Engineer: The target is a DUF1659 domain-containing protein from Tetragenococcus, possibly just one domain of it: MKNLENTKLTVELSQPGEDKTIKKNFNDVISEPNEAAVLALGETMANLAPAENELALVTEKVEYSHVQDAEEIVE

The starting binder is an antibody Fv, with heavy (HC) and light (LC) chains each numbered sequentially: VH: QVQLVQSGAEVKKPGASVKVSCKASGYTSTNAFMHWVRQAPGQGLEWMGETFLDYGILTYNEKFKGKATMTRDTSTSTAYMELSSLRSEDTAVYYCTIIIYGKERKSYWGQGTLVTVSS VL: DIVMTQTPLSLSVTPGQPASISCRSSQSVQLLFGVQMLEWYLQKPGQSPKLLIYKGSNRASGVPDRFSGSGSGTDFTLKISRVEAEDVGVYYCFQDLQSPGTFGQGTKLEIK

Predicted starting complex, target first:
Amino acid sequence: MKNLENTKLTVELSQPGEDKTIKKNFNDVISEPNEAAVLALGETMANLAPAENELALVTEKVEYSHVQDAEEIVE
Amino acid sequence: QVQLVQSGAEVKKPGASVKVSCKASGYTSTNAFMHWVRQAPGQGLEWMGETFLDYGILTYNEKFKGKATMTRDTSTSTAYMELSSLRSEDTAVYYCTIIIYGKERKSYWGQGTLVTVSS
Amino acid sequence: DIVMTQTPLSLSVTPGQPASISCRSSQSVQLLFGVQMLEWYLQKPGQSPKLLIYKGSNRASGVPDRFSGSGSGTDFTLKISRVEAEDVGVYYCFQDLQSPGTFGQGTKLEIK
């Protein structure tokens, strides 16, 4: 049985003149968002700051477990 | 104007469940987040989780995974938080709040729902 | 989790006098250059919380200019230049940079 354990979204934002991106994490996302939702989240965060900032990317990290079904012990 | 109207106070026994509703009206922004925040009697505010409303991205505070379930019904503009396996320490006022991001921050709060868990 | 620590936890102020509340975070709450994911809320007696300050220093709509926020990174201050009776309540700082969002413990402001 495949179980969704966790999804983490990391919004990466860039600024002109900066080499490093700035990251905002959304931990323990329990839904399975489609690409449009993920990008809308990223754009919403990018728009918190002056217009020169841009969405670089959004990283989705998904964790599943694969567990055996419960066994009935038969004698 | 944005208004958040929550369901009424609840009294429950340990082990029961409760479902708090939050009906949102008057918002038109697609960049709205709903948060759930609790406040135990005489205590401070505690963030429970959030929903990116139009897109359905739900994020929980790890502390409440398995305890709280946040859902929504877009046809009625109503959000729900269900608390399971209630214990006395779950006694609190539960707030829904909408935050709209943009150049100016907008913030709207429901009136709160008291959930009392006692034998 | 980012821990938010407020000081003092209680203030008793004569009307017309200033008040100052400190909020410190266990790690930076800066999202972007100059953007602090730090909010201040006031919960008046018997009411829901209301937003006062966002991004560390921006007053929300309808908030009197006697309220001001300052600070960056890990150290933030809310100031009330002249306290009025309607300012009574509990003040909370809140960070929304990292999940889970976290509130400070609250600072109760009373009129002396």
């Amino acid at each position: 049985m495949k179980n969704l354990e966790n999804t983490k979204l990391t919004v990466e934002l860039s600024q002109p003149g900066e080499d490093k991106t700035i990251k905002k994490n959304f931990n323990d996302v329990i839904s399975e968002p489609n690409e449009a939702a993920v990008l809308a989240l990223g754009e919403t965060m990018a728009n918190l700051a002056p217009a020169e900032n841009e969405l670089a990317l959004v990283t989705e990290k998904v964790e599943y477990s694969h567990v055996q079904d419960a066994e009935e012990i038969v004698e | 104007q944005v208004q958040l109207v929550q369901s009424g106070a609840e009294v429950k026994k340990p082990g029961a469940s409760v479902k708090v509703s939050c009906k949102a009206s008057g918002y038109t922004s697609t960049n709205a987040f709903m948060h759930w925040v609790r406040q135990a009697p005489g205590q401070g505010l505690e963030w429970m989780g959030e929903t990116f409303l139009d897109y359905g991205i739900l994020t929980y505070n790890e502390k409440f995974k398995g305890k709280a379930t946040m859902t929504r019904d877009t046809s009625t503009s109503t959000a729900y938080m269900e608390l399971s396996s209630l214990r006395s320490e779950d006694t609190a006022v539960y707030y829904c709040t909408i935050i709209i991001y943009g150049k100016e921050r907008k913030s709207y709060w429901g009136q709160g729902t008291l959930v009392t868990v006692s034998s | 989790d980012i821990v938010m620590t407020q000081t003092p936890l209680s203030l008793s102020v004569t009307p017309g006098q200033p008040a100052s509340i400190s909020c410190r975070s266990s790690q930076s709450v800066q999202l972007l250059f100059g953007v602090q994911m730090l909010e201040w809320y006031l919960q008046k007696p018997g009411q829901s919380p209301k937003l006062l300050i966002y991004k560390g220093s921006n007053r929300a709509s309808g908030v009197p200019d006697r309220f001001s926020g300052s600070g960056s990174g890990t150290d933030f201050t809310l100031k009330i230049s002249r306290v009025e009776a309607e300012d009574v309540g509990v003040y909370y700082c809140f960070q929304d940079l990292q999940s889970p969002g976290t509130f400070g413990q609250g600072t109760k402001l009373e009129i002396k």

Where is the site?

Analyst: It spans target strands, a helix covering roughly Ala36 to Leu48, and neighbouring loops. All structures and binding effects here come from prediction, not laboratory measurement.

Engineer: Rank LC Q98E against the starting design: which is predicted to bind more strongly?

Analyst: Neither; they look equivalent. The mutation adds a negative charge to CDR-L3, but neither design docks convincingly, so there are no contacts to interpret.

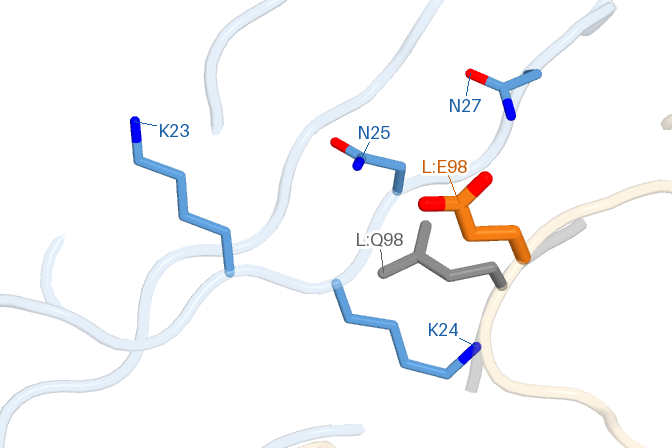
LC Q98E near target Lys23, Lys24, Asn25 and Asn27, with the old side chain gray, the new orange and the target blue. In every panel, a dashed line is a polar contact in that particular model; the discussion ignores those that don't recur across predictions.

Engineer: Does HC Y55T + HC I57M reduce the predicted hold on the target?

Analyst: Yes, it is reduced. CDR-H2 loses an aromatic ring and trades a branched side chain for a flexible one. Placement remains uncertain, so contacts cannot explain the drop.

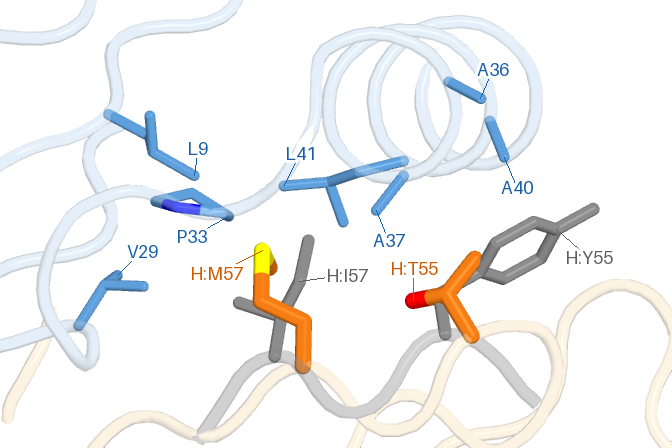
HC Y55T + HC I57M near target Leu9, Val29, Ala37 and Leu41.

Engineer: Would LC L32G be expected to outcompete the starting design?

Analyst: Yes, plausibly, and it becomes the best design so far. A credible complex emerges, with this CDR-L1 glycine just brushing target Ile22 and Asn53. Losing the side chain may relieve crowding or free the loop to bend.

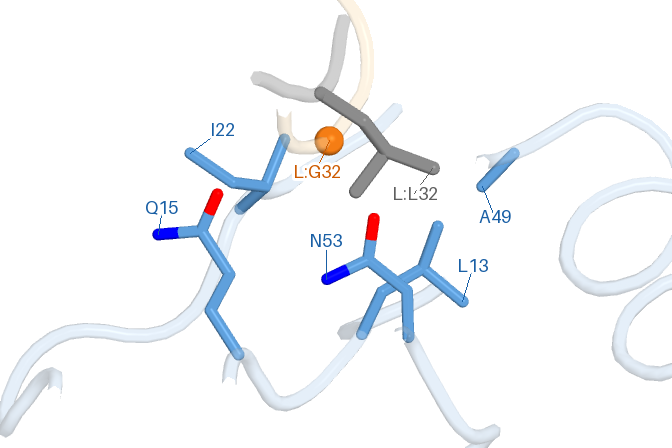
LC L32G near target Ile22 and Asn53.

Engineer: What happens to predicted affinity with LC L31R?

Analyst: It falls steeply. LC Leu31 rests against target Leu13, Lys24 and Leu48, whereas the arginine candidate has no reliable placement. A positive charge probably suits neither those leucines nor the lysine.

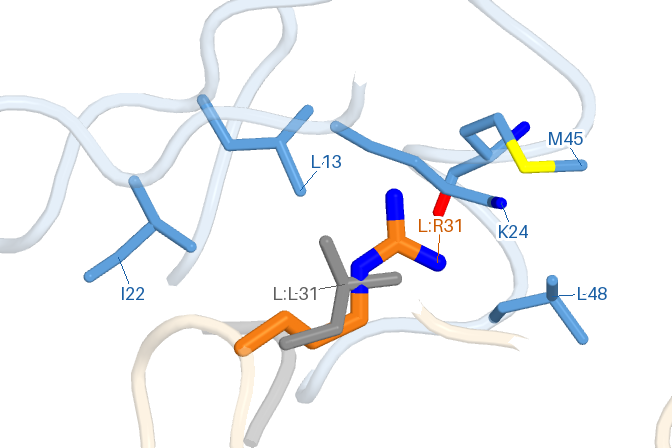
LC L31R laid onto the earlier design's pose, near target Leu13, Lys24 and Leu48.

Engineer: Is LC F33P predicted to bind worse than the best design so far?

Analyst: No, better, and it is carried forward. LC Phe33's backbone hydrogen bond to target Asn53 gives way to light proline contacts with Pro50, Glu52 and Asn53. LC Gln98 also gains a hydrogen bond to the target's Lys23 backbone. Proline may steady CDR-L1 in a useful shape.

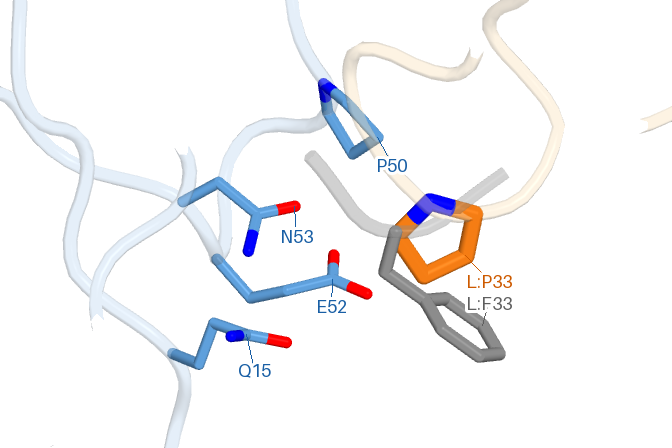
LC F33P near target Pro50, Glu52 and Asn53.

Engineer: Does HC T59H lose or gain predicted affinity?

Analyst: It loses. Histidine keeps threonine's contacts with target Phe26 and Val29 and adds a hydrogen bond to the Asn27 backbone. However, HC Asn31 loses its bond to Thr44, and LC Leu31 exchanges Leu13 and Ala49 for Ile22. The larger ring may shift the whole binder.

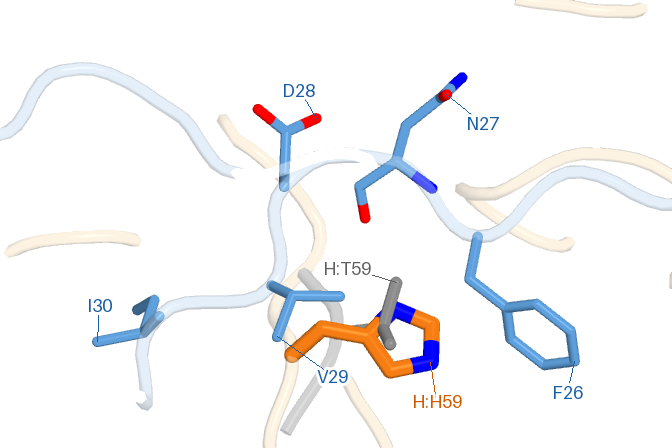
HC T59H near target Phe26, Asn27 and Val29.

Engineer: How does HC Y55F + LC Q98M rank against the best design so far?

Analyst: The unmutated design is predicted to bind more strongly. Phenylalanine covers target Ala37 and Ala40 as tyrosine does, but methionine only grazes Asn25, losing glutamine's hydrogen bonds to it and the Lys23 backbone. HC Thr59 also leaves Phe26. Either mutation could be responsible.

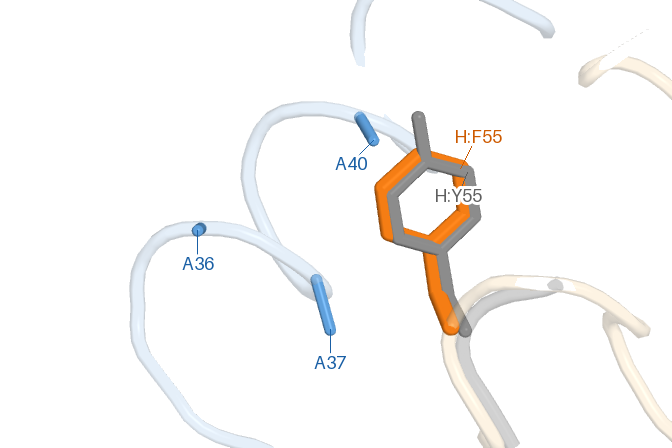
HC Y55F near target Ala36, Ala37 and Ala40.

Engineer: Does HC E50D + HC I57S weaken the modelled hold?

Analyst: Yes, greatly, and no convincing complex remains. HC Glu50 hardly reaches target Phe26, while HC Ile57 nestles among Leu9, Val29, Pro33, Ala37 and Leu41. Small, polar serine would fill that greasy patch poorly, though the two mutations cannot be separated.

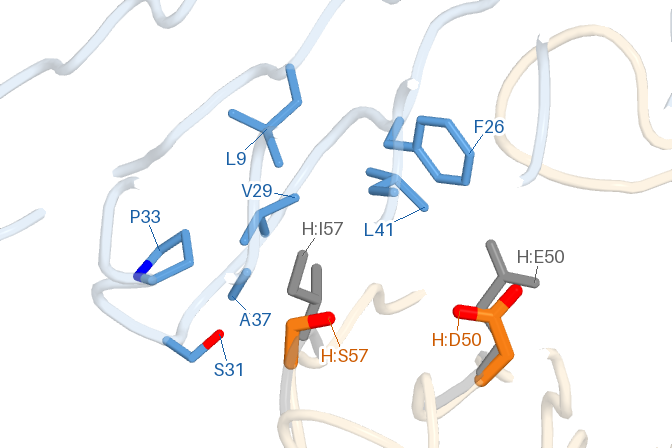
HC E50D + HC I57S laid onto the earlier design's pose, near target Leu9, Phe26, Val29 and Leu41.

Engineer: Would HC L58Y outcompete the best design so far?

Analyst: Plausibly not; they are predicted to be evenly matched, so leucine stays. Tyrosine keeps the backbone-to-backbone hydrogen bond with target Ile30, but loses the packing there and the bond to Ser31. The backbone pairing may matter more than the side chain.

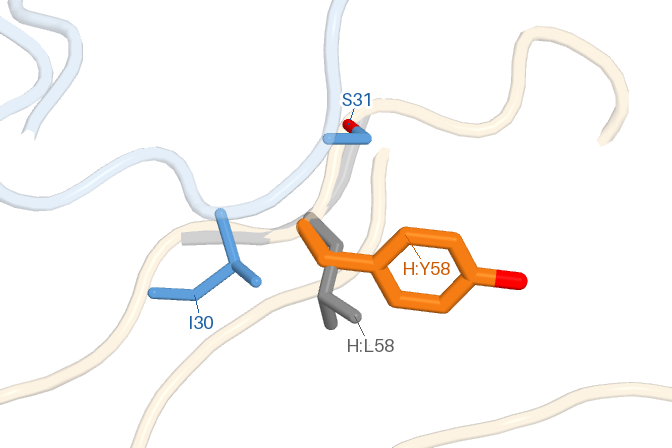
HC L58Y near target Ile30 and Ser31.

Engineer: What does HC T30D + HC F52L do to computed affinity?

Analyst: It falls. HC position 30 makes no lasting contact either way, and leucine meets target Ala40 and Leu41 as phenylalanine does. Farther off, LC Gln98 loses its bonds to Lys23 and Asn25, and LC Leu31 moves from Leu13 to Ile22. That suggests altered seating, attributable to neither mutation alone.

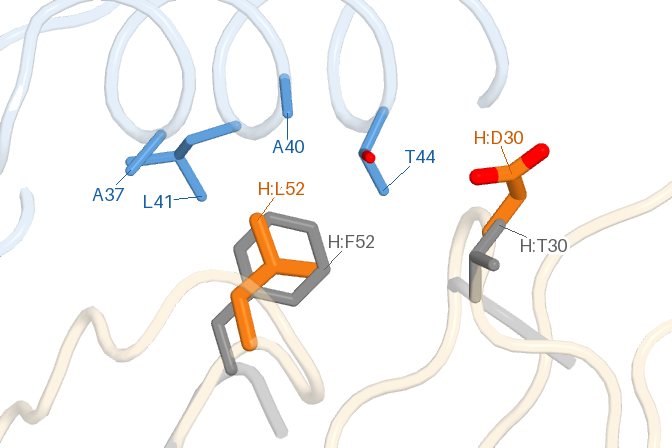
HC T30D + HC F52L near target Ala40, Leu41 and Thr44.

Engineer: Is LC M37E a worse binder in the predictions?

Analyst: Yes. Methionine lies against target Leu48, which glutamate scarcely reaches, and LC Gln98 loses its packing against Asn25. A carboxylate is probably a poor partner for that hydrophobic helix residue.

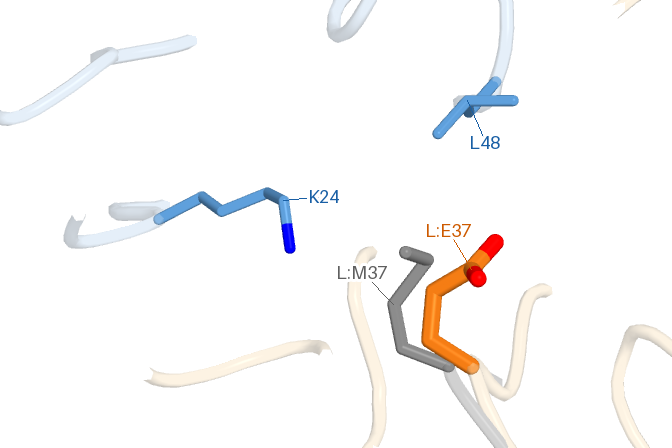
LC M37E near target Lys24 and Leu48.

Engineer: Is HC F33Y expected to lose or gain affinity?

Analyst: It loses heavily in the prediction. This CDR-H1 phenylalanine presses against target Leu41 and Met45, and with tyrosine the complex becomes uncertain. Only a hydroxyl is added, so the spot probably lacks room or a polar partner for it.

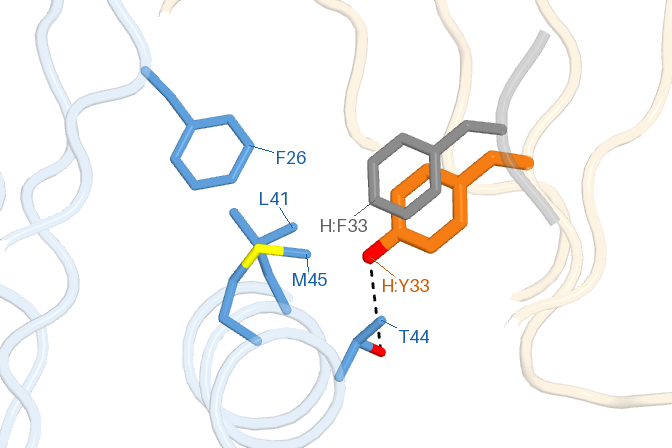
HC F33Y near target Phe26, Leu41 and Met45.

Engineer: Which is predicted to bind more strongly, HC Y55L + LC L31V or the best design so far?

Analyst: The best design so far, by a wide margin; the candidate no longer docks reliably. HC Tyr55 covers target Ala37 and Ala40, and LC Leu31 reaches Leu13, Lys24, Leu48 and Ala49. Both replacements are smaller, so either or both may leave gaps.

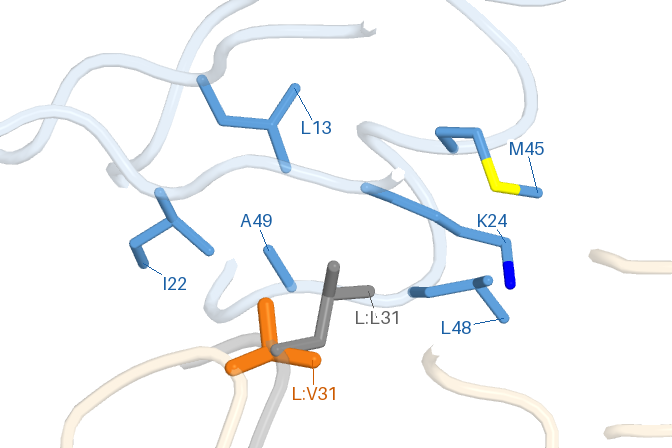
LC L31V near target Leu13, Lys24, Leu48 and Ala49.

Engineer: Does HC L58P + LC G32D loosen the predicted hold?

Analyst: Yes, sharply, leaving no dependable placement. HC Leu58's backbone bonds to target Ile30 and Ser31, and proline has no amide hydrogen to donate. Aspartate adds bulk and charge where glycine skims Ile22, Pro50 and Asn53. Either could explain the loss.

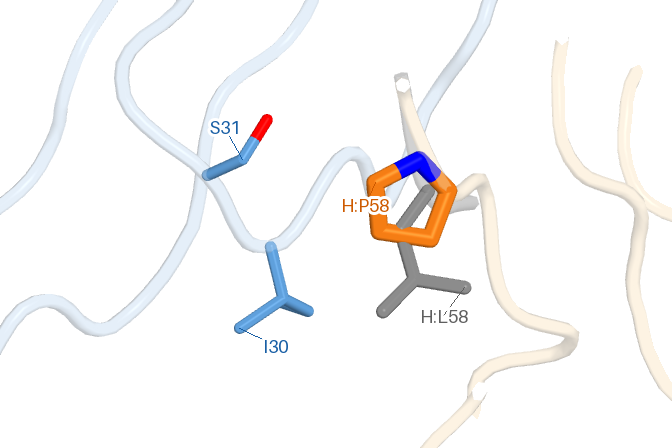
HC L58P near target Ile30 and Ser31.

Engineer: Would LC L31W + LC Q98E be expected to outcompete the best design so far?

Analyst: Yes, by a large predicted margin, and both are carried forward. Tryptophan keeps leucine's contacts with target Leu13, Lys24, Leu48 and Ala49, adds Val11, Ile22, Lys23 and Met45, and hydrogen-bonds to the Met45 backbone. Its broad ring seems to fill the space between strands and helix. Glutamate keeps glutamine's bond to Asn25 and trades the Lys23 bond for one to Asn27. This candidate alone cannot divide the credit.

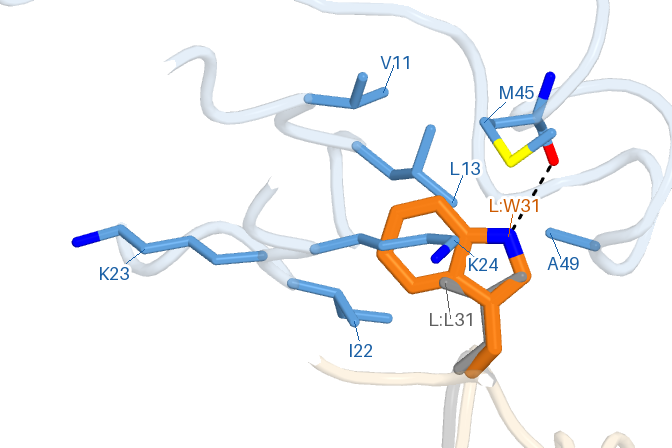
LC L31W near target Val11, Leu13, Ile22, Lys24 and Met45.

Engineer: What happens to modelled affinity with LC K55M?

Analyst: It holds steady, and lysine stays. This CDR-L2 lysine leans on target Leu48 and hydrogen-bonds to its backbone, while methionine makes only glancing contact. Those interactions apparently add little.

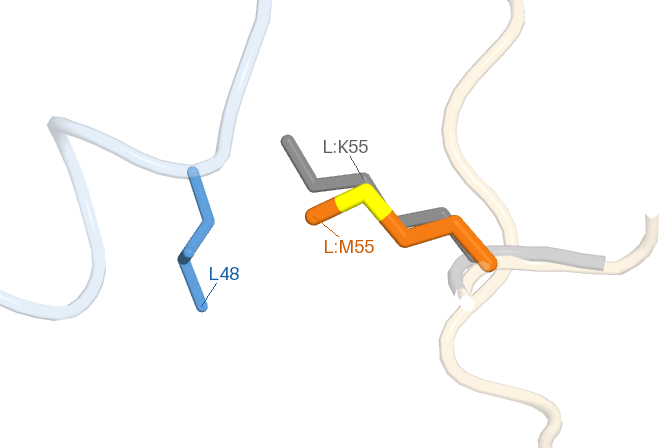
LC K55M near target Leu48.

Engineer: Is HC Y101F predicted to bind worse?

Analyst: Yes. Both rings at this CDR-H3 position contact target Thr44, Met45 and Leu48, but LC Ser99 loses its backbone pairing with Asn25. The local contacts do not explain why the hydroxyl matters.

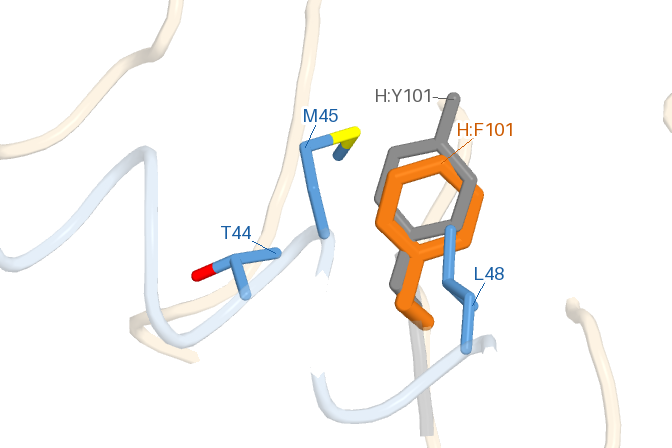
HC Y101F near target Thr44, Met45 and Leu48.

Engineer: Does LC E98G lose or gain predicted affinity?

Analyst: Neither, and glutamate stays. Glycine gives up the hydrogen bonds to target Asn25 and Asn27, and LC Ser99's backbone pairing with Asn25 goes too. Since glutamate appears dispensable, tryptophan probably supplied most of that pair's gain.

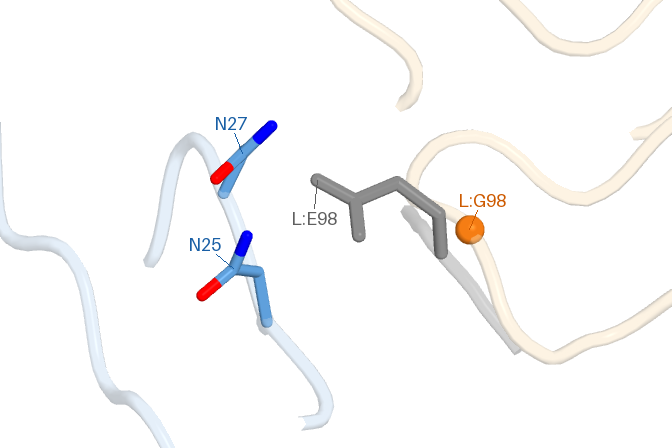
LC E98G near target Asn25 and Asn27.

Engineer: Which design is best overall?

Analyst: The one carrying LC L31W + LC L32G + LC F33P + LC Q98E, with HC unchanged. It has a confidently modelled interface and is predicted to bind far better than the start: VH: QVQLVQSGAEVKKPGASVKVSCKASGYTSTNAFMHWVRQAPGQGLEWMGETFLDYGILTYNEKFKGKATMTRDTSTSTAYMELSSLRSEDTAVYYCTIIIYGKERKSYWGQGTLVTVSS VL: DIVMTQTPLSLSVTPGQPASISCRSSQSVQWGPGVQMLEWYLQKPGQSPKLLIYKGSNRASGVPDRFSGSGSGTDFTLKISRVEAEDVGVYYCFQDLESPGTFGQGTKLEIK

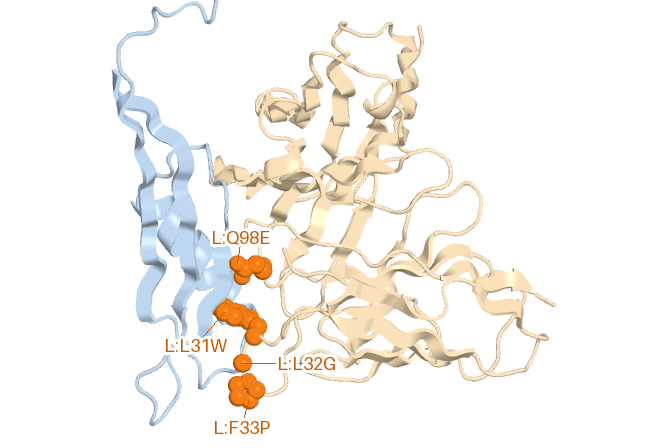
The final complex, with the target pale blue, the binder pale orange and side chains differing from the start as orange spheres.

Engineer: What does this target want from a binder?

Analyst: The predictions favor hydrophobic coverage of its helix and adjoining strands. That means tryptophan at LC 31, followed by glycine and proline, which probably shape the loop. On the helix they favor HC Phe33 against target Leu41 and Met45, HC Tyr101 with its hydroxyl, and nonpolar LC Met37 against Leu48. HC Phe52, Tyr55 and Ile57 extend that coverage, although their evidence comes from paired mutations.

Along the target's loop, they favor backbone pairing between HC 58 and Ile30, with small threonine at HC 59. LC 55 and LC 98 each tolerate losing their side-chain hydrogen bonds. The predictions argue against arginine at LC 31, glutamate at LC 37, a hydroxyl at HC 33 and, more tentatively, shrinking the hydrophobic contacts or putting proline at HC 58.